Biochemist: The target is a WXG100 family type VII secretion target.

Target sequence: MGNPDIQDLNSRAASLRSLADHIESLVDPPHTQSTQTMKTWAGPNADDVRGKLKSWRTKCSTVAKTLRVEAHKASQEAKDLQHPKK

Starting nanobody, numbered sequentially: QVQLQESGGGLVQAGGSLRLSCVASGRIDSNSAMVWFRQAPGKERKFVAAINKRRIAYAESVKGRFTISRDNAKNTVHLQMNSLKPEDTAVYYCHSMQFGTMEDYWGKGTQVTVSS

The predicted pose of the binder on its target:
């Protein structure tokens, strides 16, 4: 019934978004209290931990964004196949 | 602490197959994400495929042709590449994200060249 390429594209977009969401879920919610506690710490060890956490979040967000850009491409191609030509 | 080494690249004719491996020399946590990227000459590094404990995902450009898999007993990730095209020519990099230690690692890359 549906175009198999459209089904494949939408499925791949969903998989990419699911992986991006999962990567970001591993960074933030379970450690929110730890982050607040680290903000009250003083000294060089606390600063080192804050720096590593910030850098790690950036790396995870970058990968998640890359996955979502790929998901958008797949979704857009699926839409183009459903609506032929301008 | 963890070193990644890619292998399995080479020269192959269009329509052919290659199997890339990425072996880790060190502890890989069970929640790690293992990602393949590729970089063609003069282009930005682009996502190819990723695997973690719960998910597998692929770039649209490799739909149906590439399969990522993971062998935890051997600390190895594979990328089976079938129906290769000249546009797949690139250096392929393995990337590991270790959520337990908040560290990531890159391999040195392996060259894949697909001739027409």
């Amino acid at each position: 019934m549906g175009n198999p390429d459209i089904q494949d594209l939408n499925s791949r977009a969903a998989s990419l978004r699911s992986l991006a969401d999962h990567i970001e879920s591993l960074v933030d919610p379970p450690h929110t209290q730890s982050t607040q506690t680290m903000k009250t710490w003083a000294g060089p060890n606390a600063d080192d931990v804050r720096g590593k956490l910030k850098s790690w979040r950036t790396k995870c967000s970058t990968v998640a964004k890359t996955l979502r850009v790929e998901a958008h491409k797949a979704s857009q191609e699926a839409k183009d196949l459903q609506h032929p030509k301008k | 602490q963890v070193q990644l080494q890619e292998s399995g690249g080479g020269l192959v004719q269009a329509g052919g197959s290659l199997r890339l491996s990425c072996v880790a020399s060190g502890r890989i946590d069970s929640n790690s994400a293992m990602v393949w990227f590729r970089q063609a000459p003069g282009k930005e590094r682009k996502f190819v495929a990723a695997i973690n404990k719960r998910r597998i995902a692929y770039a649209e450009s490799v739909k149906g042709r590439f399969t990522i898999s993971r062998d935890n007993a051997k600390n190895t990730v594979h990328l089976q590449m079938n129906s290769l095209k000249p546009e797949d020519t690139a250096v392929y990099y393995c990337h590991s994200m270790q959520f337990g230690t908040m560290e990531d690692y890159w391999g040195k890359g392996t060259q894949v060249t697909v001739s027409s």

Structural biologist: Structures and outcomes here are computed, not measured, with binding changes reflecting how a model rates each variant's interface.

Biochemist: The first candidate changes the binder's R to Q at position 55, in CDR2, and M to L at position 97, in CDR3. What happens?

Structural biologist: The pair is predicted to strengthen binding and gives us the working design. Q55 keeps arginine's hydrogen bond to target S18 and its packing against S18 and L19. L97 retains target W56, C60 and V63 and adds I23. Branched leucine may fit this hydrophobic patch better, though neither mutation is tested alone.

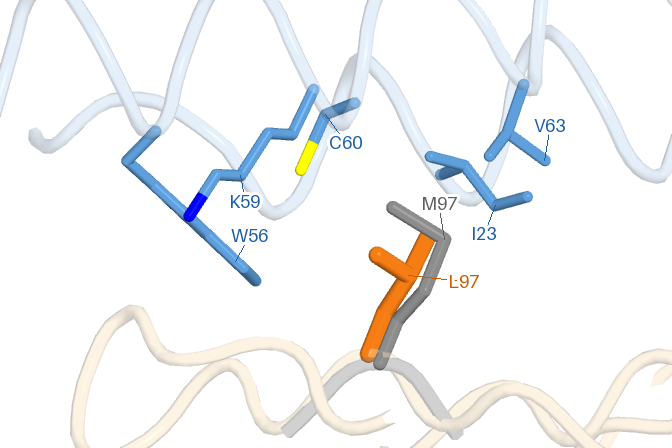
M to L at position 97, with the old side chain gray, the new one orange, and target I23, W56, C60 and V63 blue. Here and below, any dashes link polar atoms that lie close in one sampled model; the text follows the consensus of the predictions, so the two can differ.

Biochemist: What about Q to H at position 55 with L to Y at position 97?

Structural biologist: Predicted binding is much weaker, so both are dropped. The binder has no reliable placement, leaving no new contacts to read. Tyrosine may be too large for leucine's site, but histidine could also contribute.

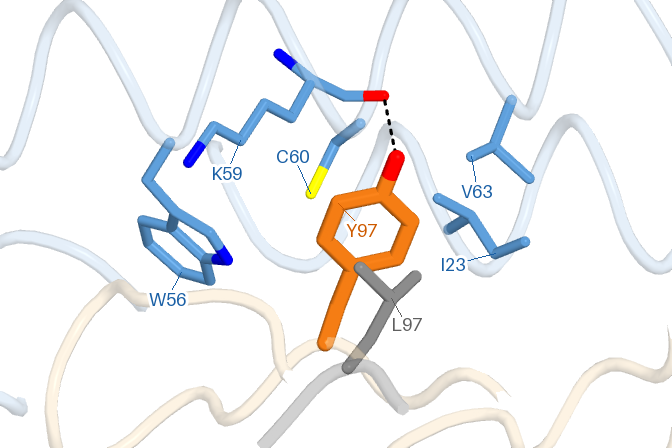
L to Y at position 97, with target I23, W56, C60 and V63.

Biochemist: And N to L at position 52, in CDR2?

Structural biologist: This is predicted to stabilize the complex and is kept. Asparagine touches target L19 and hydrogen-bonds to H22; leucine packs against both, while binder Q55 picks up a hydrogen bond to H22. A nonpolar side chain seems to suit this helix face, with a neighbor supplying the polar partner.

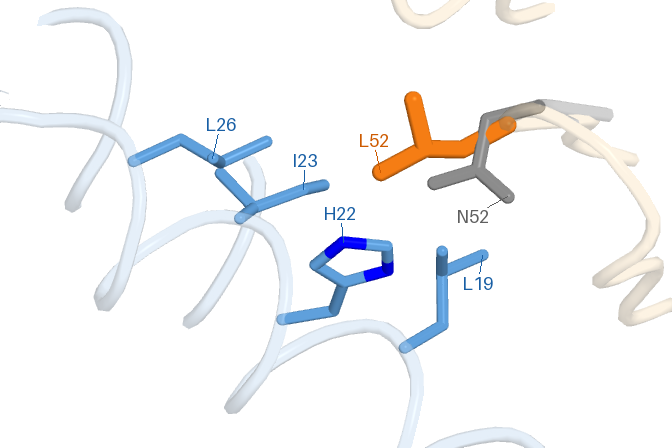
N to L at position 52, with target L19, H22, I23 and L26.

Biochemist: How do Q to Y at position 55 and A to Y at position 57 fare?

Structural biologist: The calculation strongly disfavors them, and the working design stands. Q55 normally bonds to target S18 and H22, and little A57 rests against L16. Two aromatic rings might crowd that helix, but the modelled arrangement is too uncertain to say.

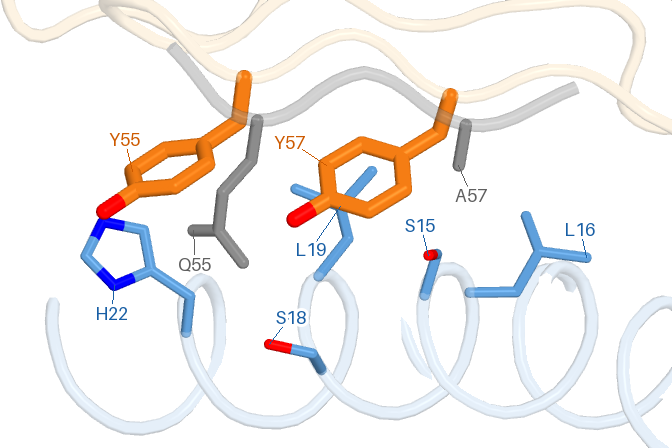
Q to Y at position 55 and A to Y at position 57, with target L16, S18 and H22.

Biochemist: What does M to K at position 102, in CDR3, do?

Structural biologist: It is predicted to be harmless but no help, so methionine stays. Methionine touches target W41 and W56, whereas lysine touches L53 and W56. Lysine's long hydrocarbon stem probably provides similar packing.

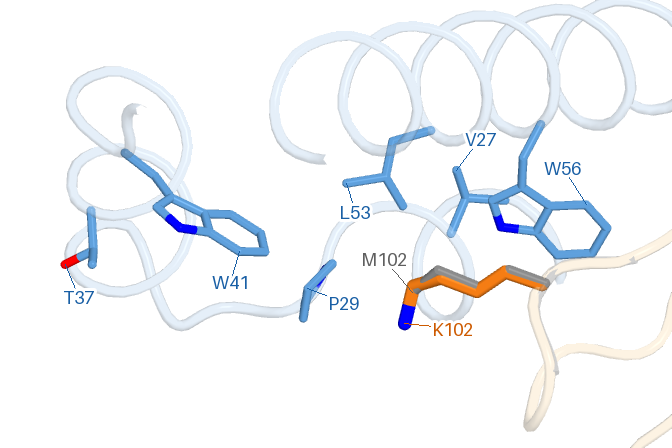
M to K at position 102, with target W41, L53 and W56.

Biochemist: Next come M to D at position 34, Y to D at position 58, and Q to M at position 98, one in each CDR.

Structural biologist: Together they are predicted to strengthen binding, and all join the working design. Y58 only grazes target L16, but D58 makes a salt bridge and a backbone hydrogen bond with target R12. Position 34 has no consistent contact either way, and position 98 still just brushes target W56. The charge pair is the likeliest explanation, although it is not isolated.

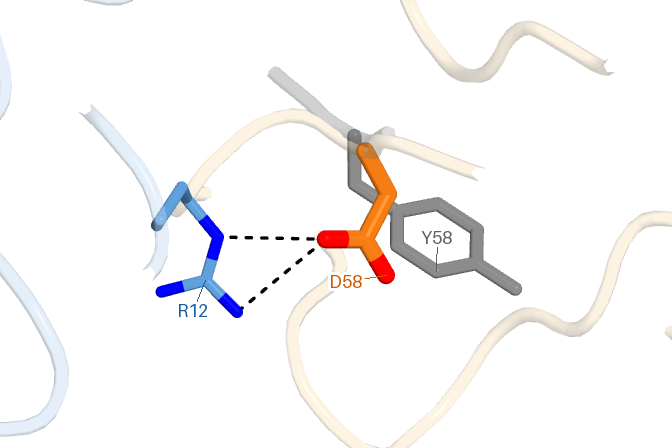
Y to D at position 58, with target R12.

Biochemist: And E to P at position 103, in CDR3?

Structural biologist: That is predicted to destabilize the complex severely and is discarded. E103 hardly reaches target W56, so its contacts don't explain the result, and the variant has no trustworthy docked position. Proline restricts the backbone and removes an amide hydrogen, which may distort the loop.

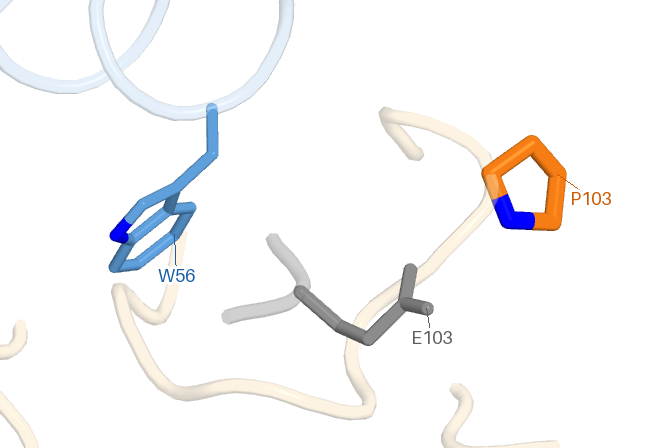
E to P at position 103, overlaid on the earlier design's pose, with target W56.

Biochemist: Consider D to R at position 58, L to F at position 97, and D to S at position 104.

Structural biologist: Predicted binding falls sharply, and none is kept. No dependable complex emerges. The mutations remove the acidic partners of target R12 and K59, put a positive charge near R12, and enlarge a packed side chain. Any of these could matter.

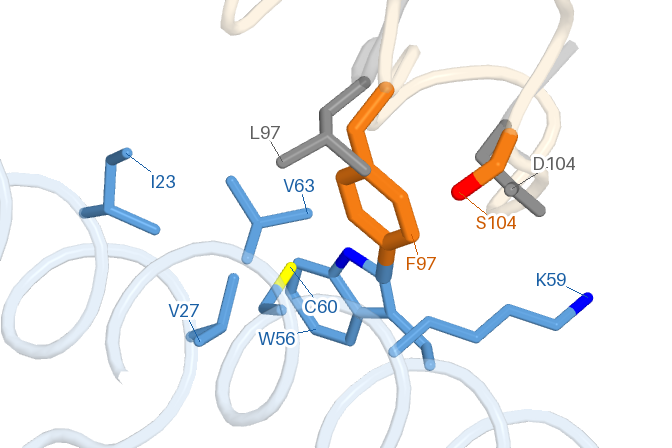
L to F at position 97 and D to S at position 104, with target W56, K59 and V63.

Biochemist: What follows from Q to M at position 55 and M to G at position 102?

Structural biologist: They are predicted to weaken binding and are set aside. M55 lies against target L19 and H22 but loses glutamine's hydrogen bonds. G102 merely skims target W56, where methionine packs against both L53 and W56. Either loss is a plausible cause.

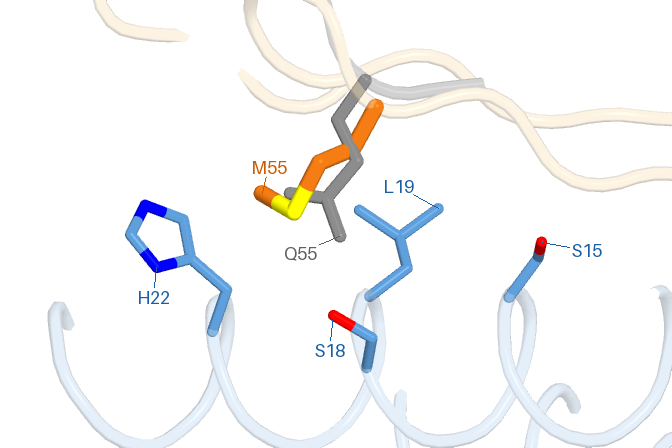
Q to M at position 55, with target S18, L19 and H22.

Biochemist: How about V to M at position 35, in CDR1, with M to F at position 98 and F to Q at position 99?

Structural biologist: Predicted binding is essentially unchanged, so the working design remains. M35 reaches target V63 better than valine does, and position 98 stays peripheral. F99 packs against target I23, L26 and W56; glutamine loses I23, adds P30, and hydrogen-bonds to the backbone of L26 and D28. Gains and losses may cancel.

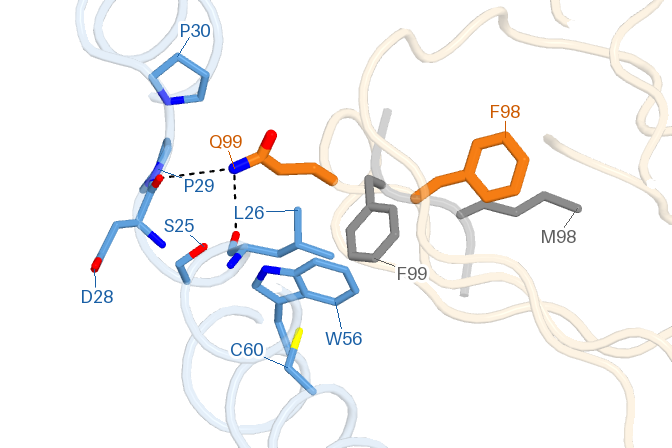
M to F at position 98 and F to Q at position 99, with target L26, D28, P30 and W56.

Biochemist: And L to Q at position 52, A to H at position 59, and M to L at position 98?

Structural biologist: This candidate is disfavored by the calculation and dropped. L52 now spans target L19, H22, I23 and L26, whereas glutamine keeps only H22, with a hydrogen bond. H59 adds a hydrogen bond to target E70, and position 98 remains marginal. The new bonds apparently fail to repay the lost hydrophobic packing.

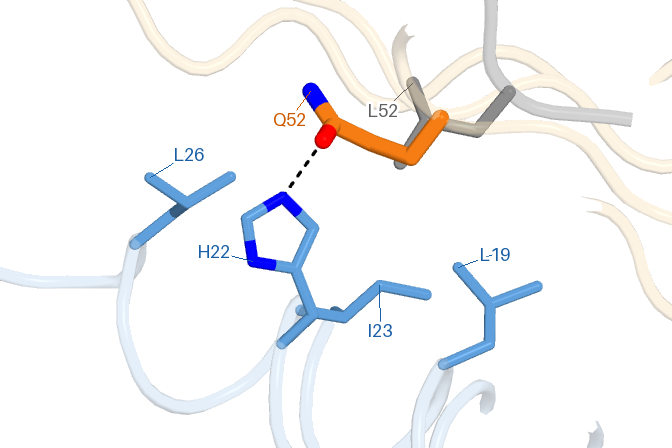
L to Q at position 52, with target L19, H22, I23 and L26.

Biochemist: What of A to Y at position 50, L to I at position 97, and F to R at position 99?

Structural biologist: The combination is predicted to be very harmful and is rejected. Its binding geometry is unresolved. Tyrosine may not fit where A50 grazes target L19 and L67, isoleucine branches differently from leucine, and arginine brings charge to a hydrophobic patch.

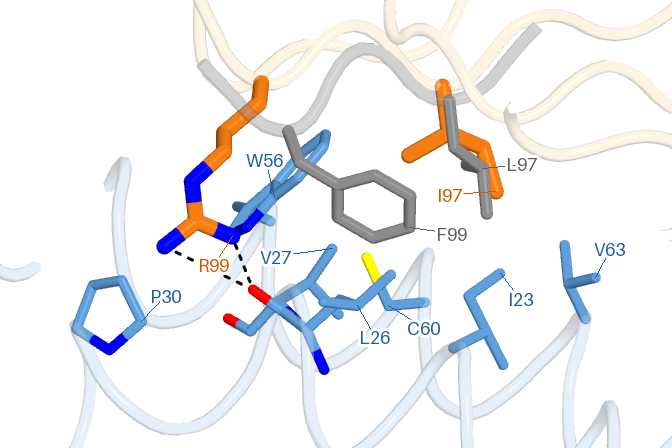
L to I at position 97 and F to R at position 99, with target I23, L26, W56 and V63.

Biochemist: Take N to Q at position 31, in CDR1, D to N at position 58, and L to F at position 97.

Structural biologist: These are predicted to weaken binding greatly, so none carries forward. Neutral N58 loses both the salt bridge and the backbone hydrogen bond with target R12. F97 keeps target W56 and V63 but trades C60 for K59, while Q31 gains only a glancing contact with L26. Lost charge and altered packing are both suspects.

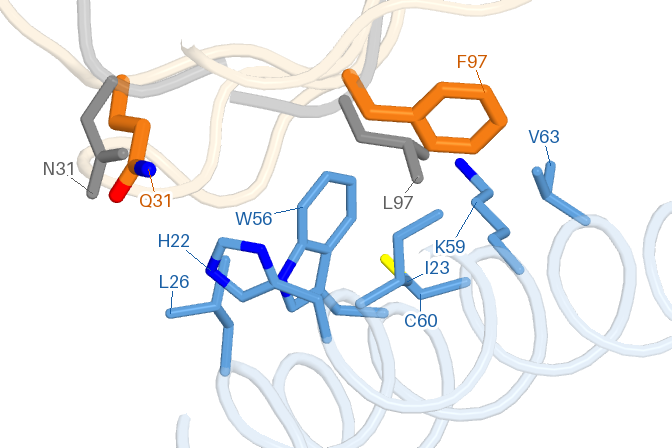
N to Q at position 31 and L to F at position 97, with target L26, W56, K59 and V63.

Biochemist: What happens with I to L at position 56, D to E at position 58, and H to N at position 95?

Structural biologist: Predicted binding is weaker, and the working design holds. E58 preserves the salt bridge to target R12 but not the backbone hydrogen bond. Position 56 still grazes target S15, and position 95 loses a faint contact with V63. Aspartate's shorter reach may matter, though the other mutations cloud that inference.

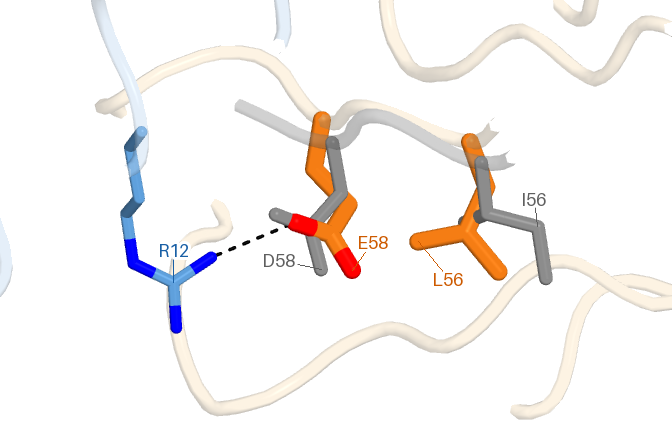
I to L at position 56 and D to E at position 58, with target R12.

Biochemist: And L to N at position 97 with F to Y at position 99?

Structural biologist: The calculation heavily disfavors the pair, and neither is retained. It cannot place the binder with confidence. Both mutations add polar groups where the old side chains meet target W56 and its hydrophobic neighbors, and burying those groups may be costly.

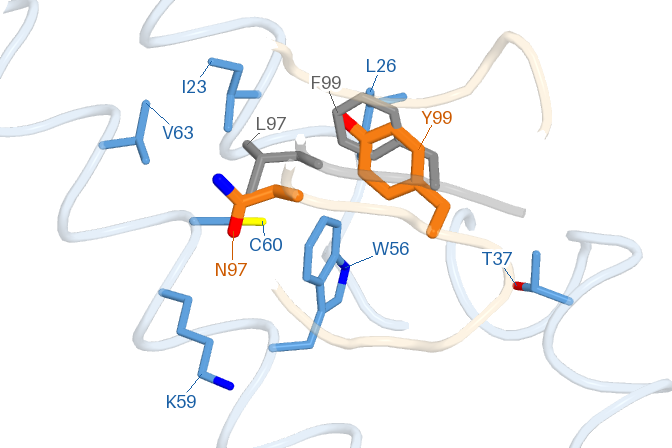
L to N at position 97 and F to Y at position 99, with target I23, L26, W56 and V63.

Biochemist: How do N to Y at position 31 and L to M at position 52 compare?

Structural biologist: They are predicted to be neutral and are not adopted. Y31 packs against target L26, where asparagine has no lasting contact. M52 covers target L19, H22, I23 and L26 just as leucine does, suggesting that either hydrophobic side chain can serve.

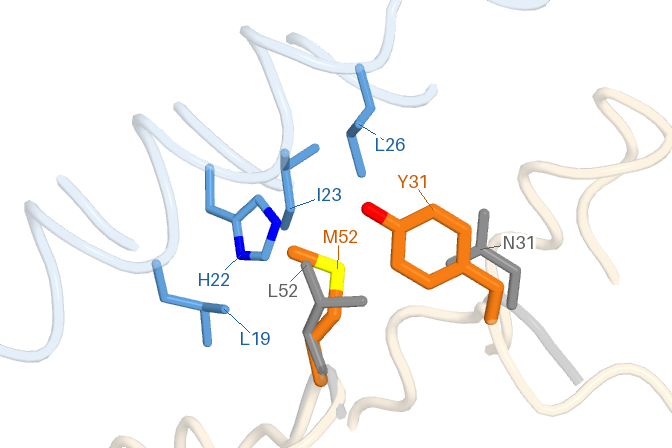
N to Y at position 31 and L to M at position 52, with target L19, H22, I23 and L26.

Biochemist: Which design is best overall?

Structural biologist: The one carrying D34, L52, Q55, D58, L97 and M98. Its predicted binding is far stronger than the starting nanobody's, and its interface is modelled confidently.

Final sequence: QVQLQESGGGLVQAGGSLRLSCVASGRIDSNSADVWFRQAPGKERKFVAAILKRQIADAESVKGRFTISRDNAKNTVHLQMNSLKPEDTAVYYCHSLMFGTMEDYWGKGTQVTVSS

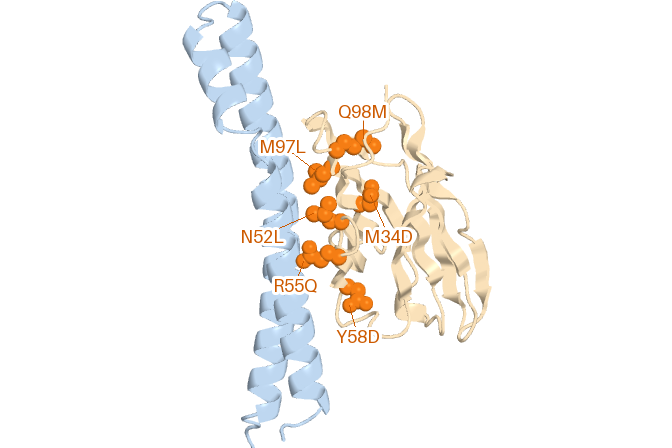
The final complex, with the target pale blue, the binder pale orange, and side chains that differ from the start as orange spheres.

Biochemist: So what does this target want from a binder?

Structural biologist: The predictions favor hydrophobic packing on its helices, flanked by matched polar groups. Binder position 52 suits leucine, or apparently methionine, against target L19, H22, I23 and L26. Position 97 suits leucine against target W56, C60 and V63. Binder F99 and M102 extend that patch, though glutamine and lysine, respectively, appear tolerable. Framework F47, never varied, covers target L16, T66, L67 and E70.

Among polar contacts, the favored design has glutamine at position 55 for target S18 and H22, aspartate at 58 for R12, and aspartate at 104 for K59.

The calculation disfavors proline at binder position 103. It also disfavors candidates with aromatic, polar or beta-branched residues at 97, tyrosine at 50 or 57, glycine at 102, or replacements for Q55 or D58, although those lessons come from combined mutations and are less certain.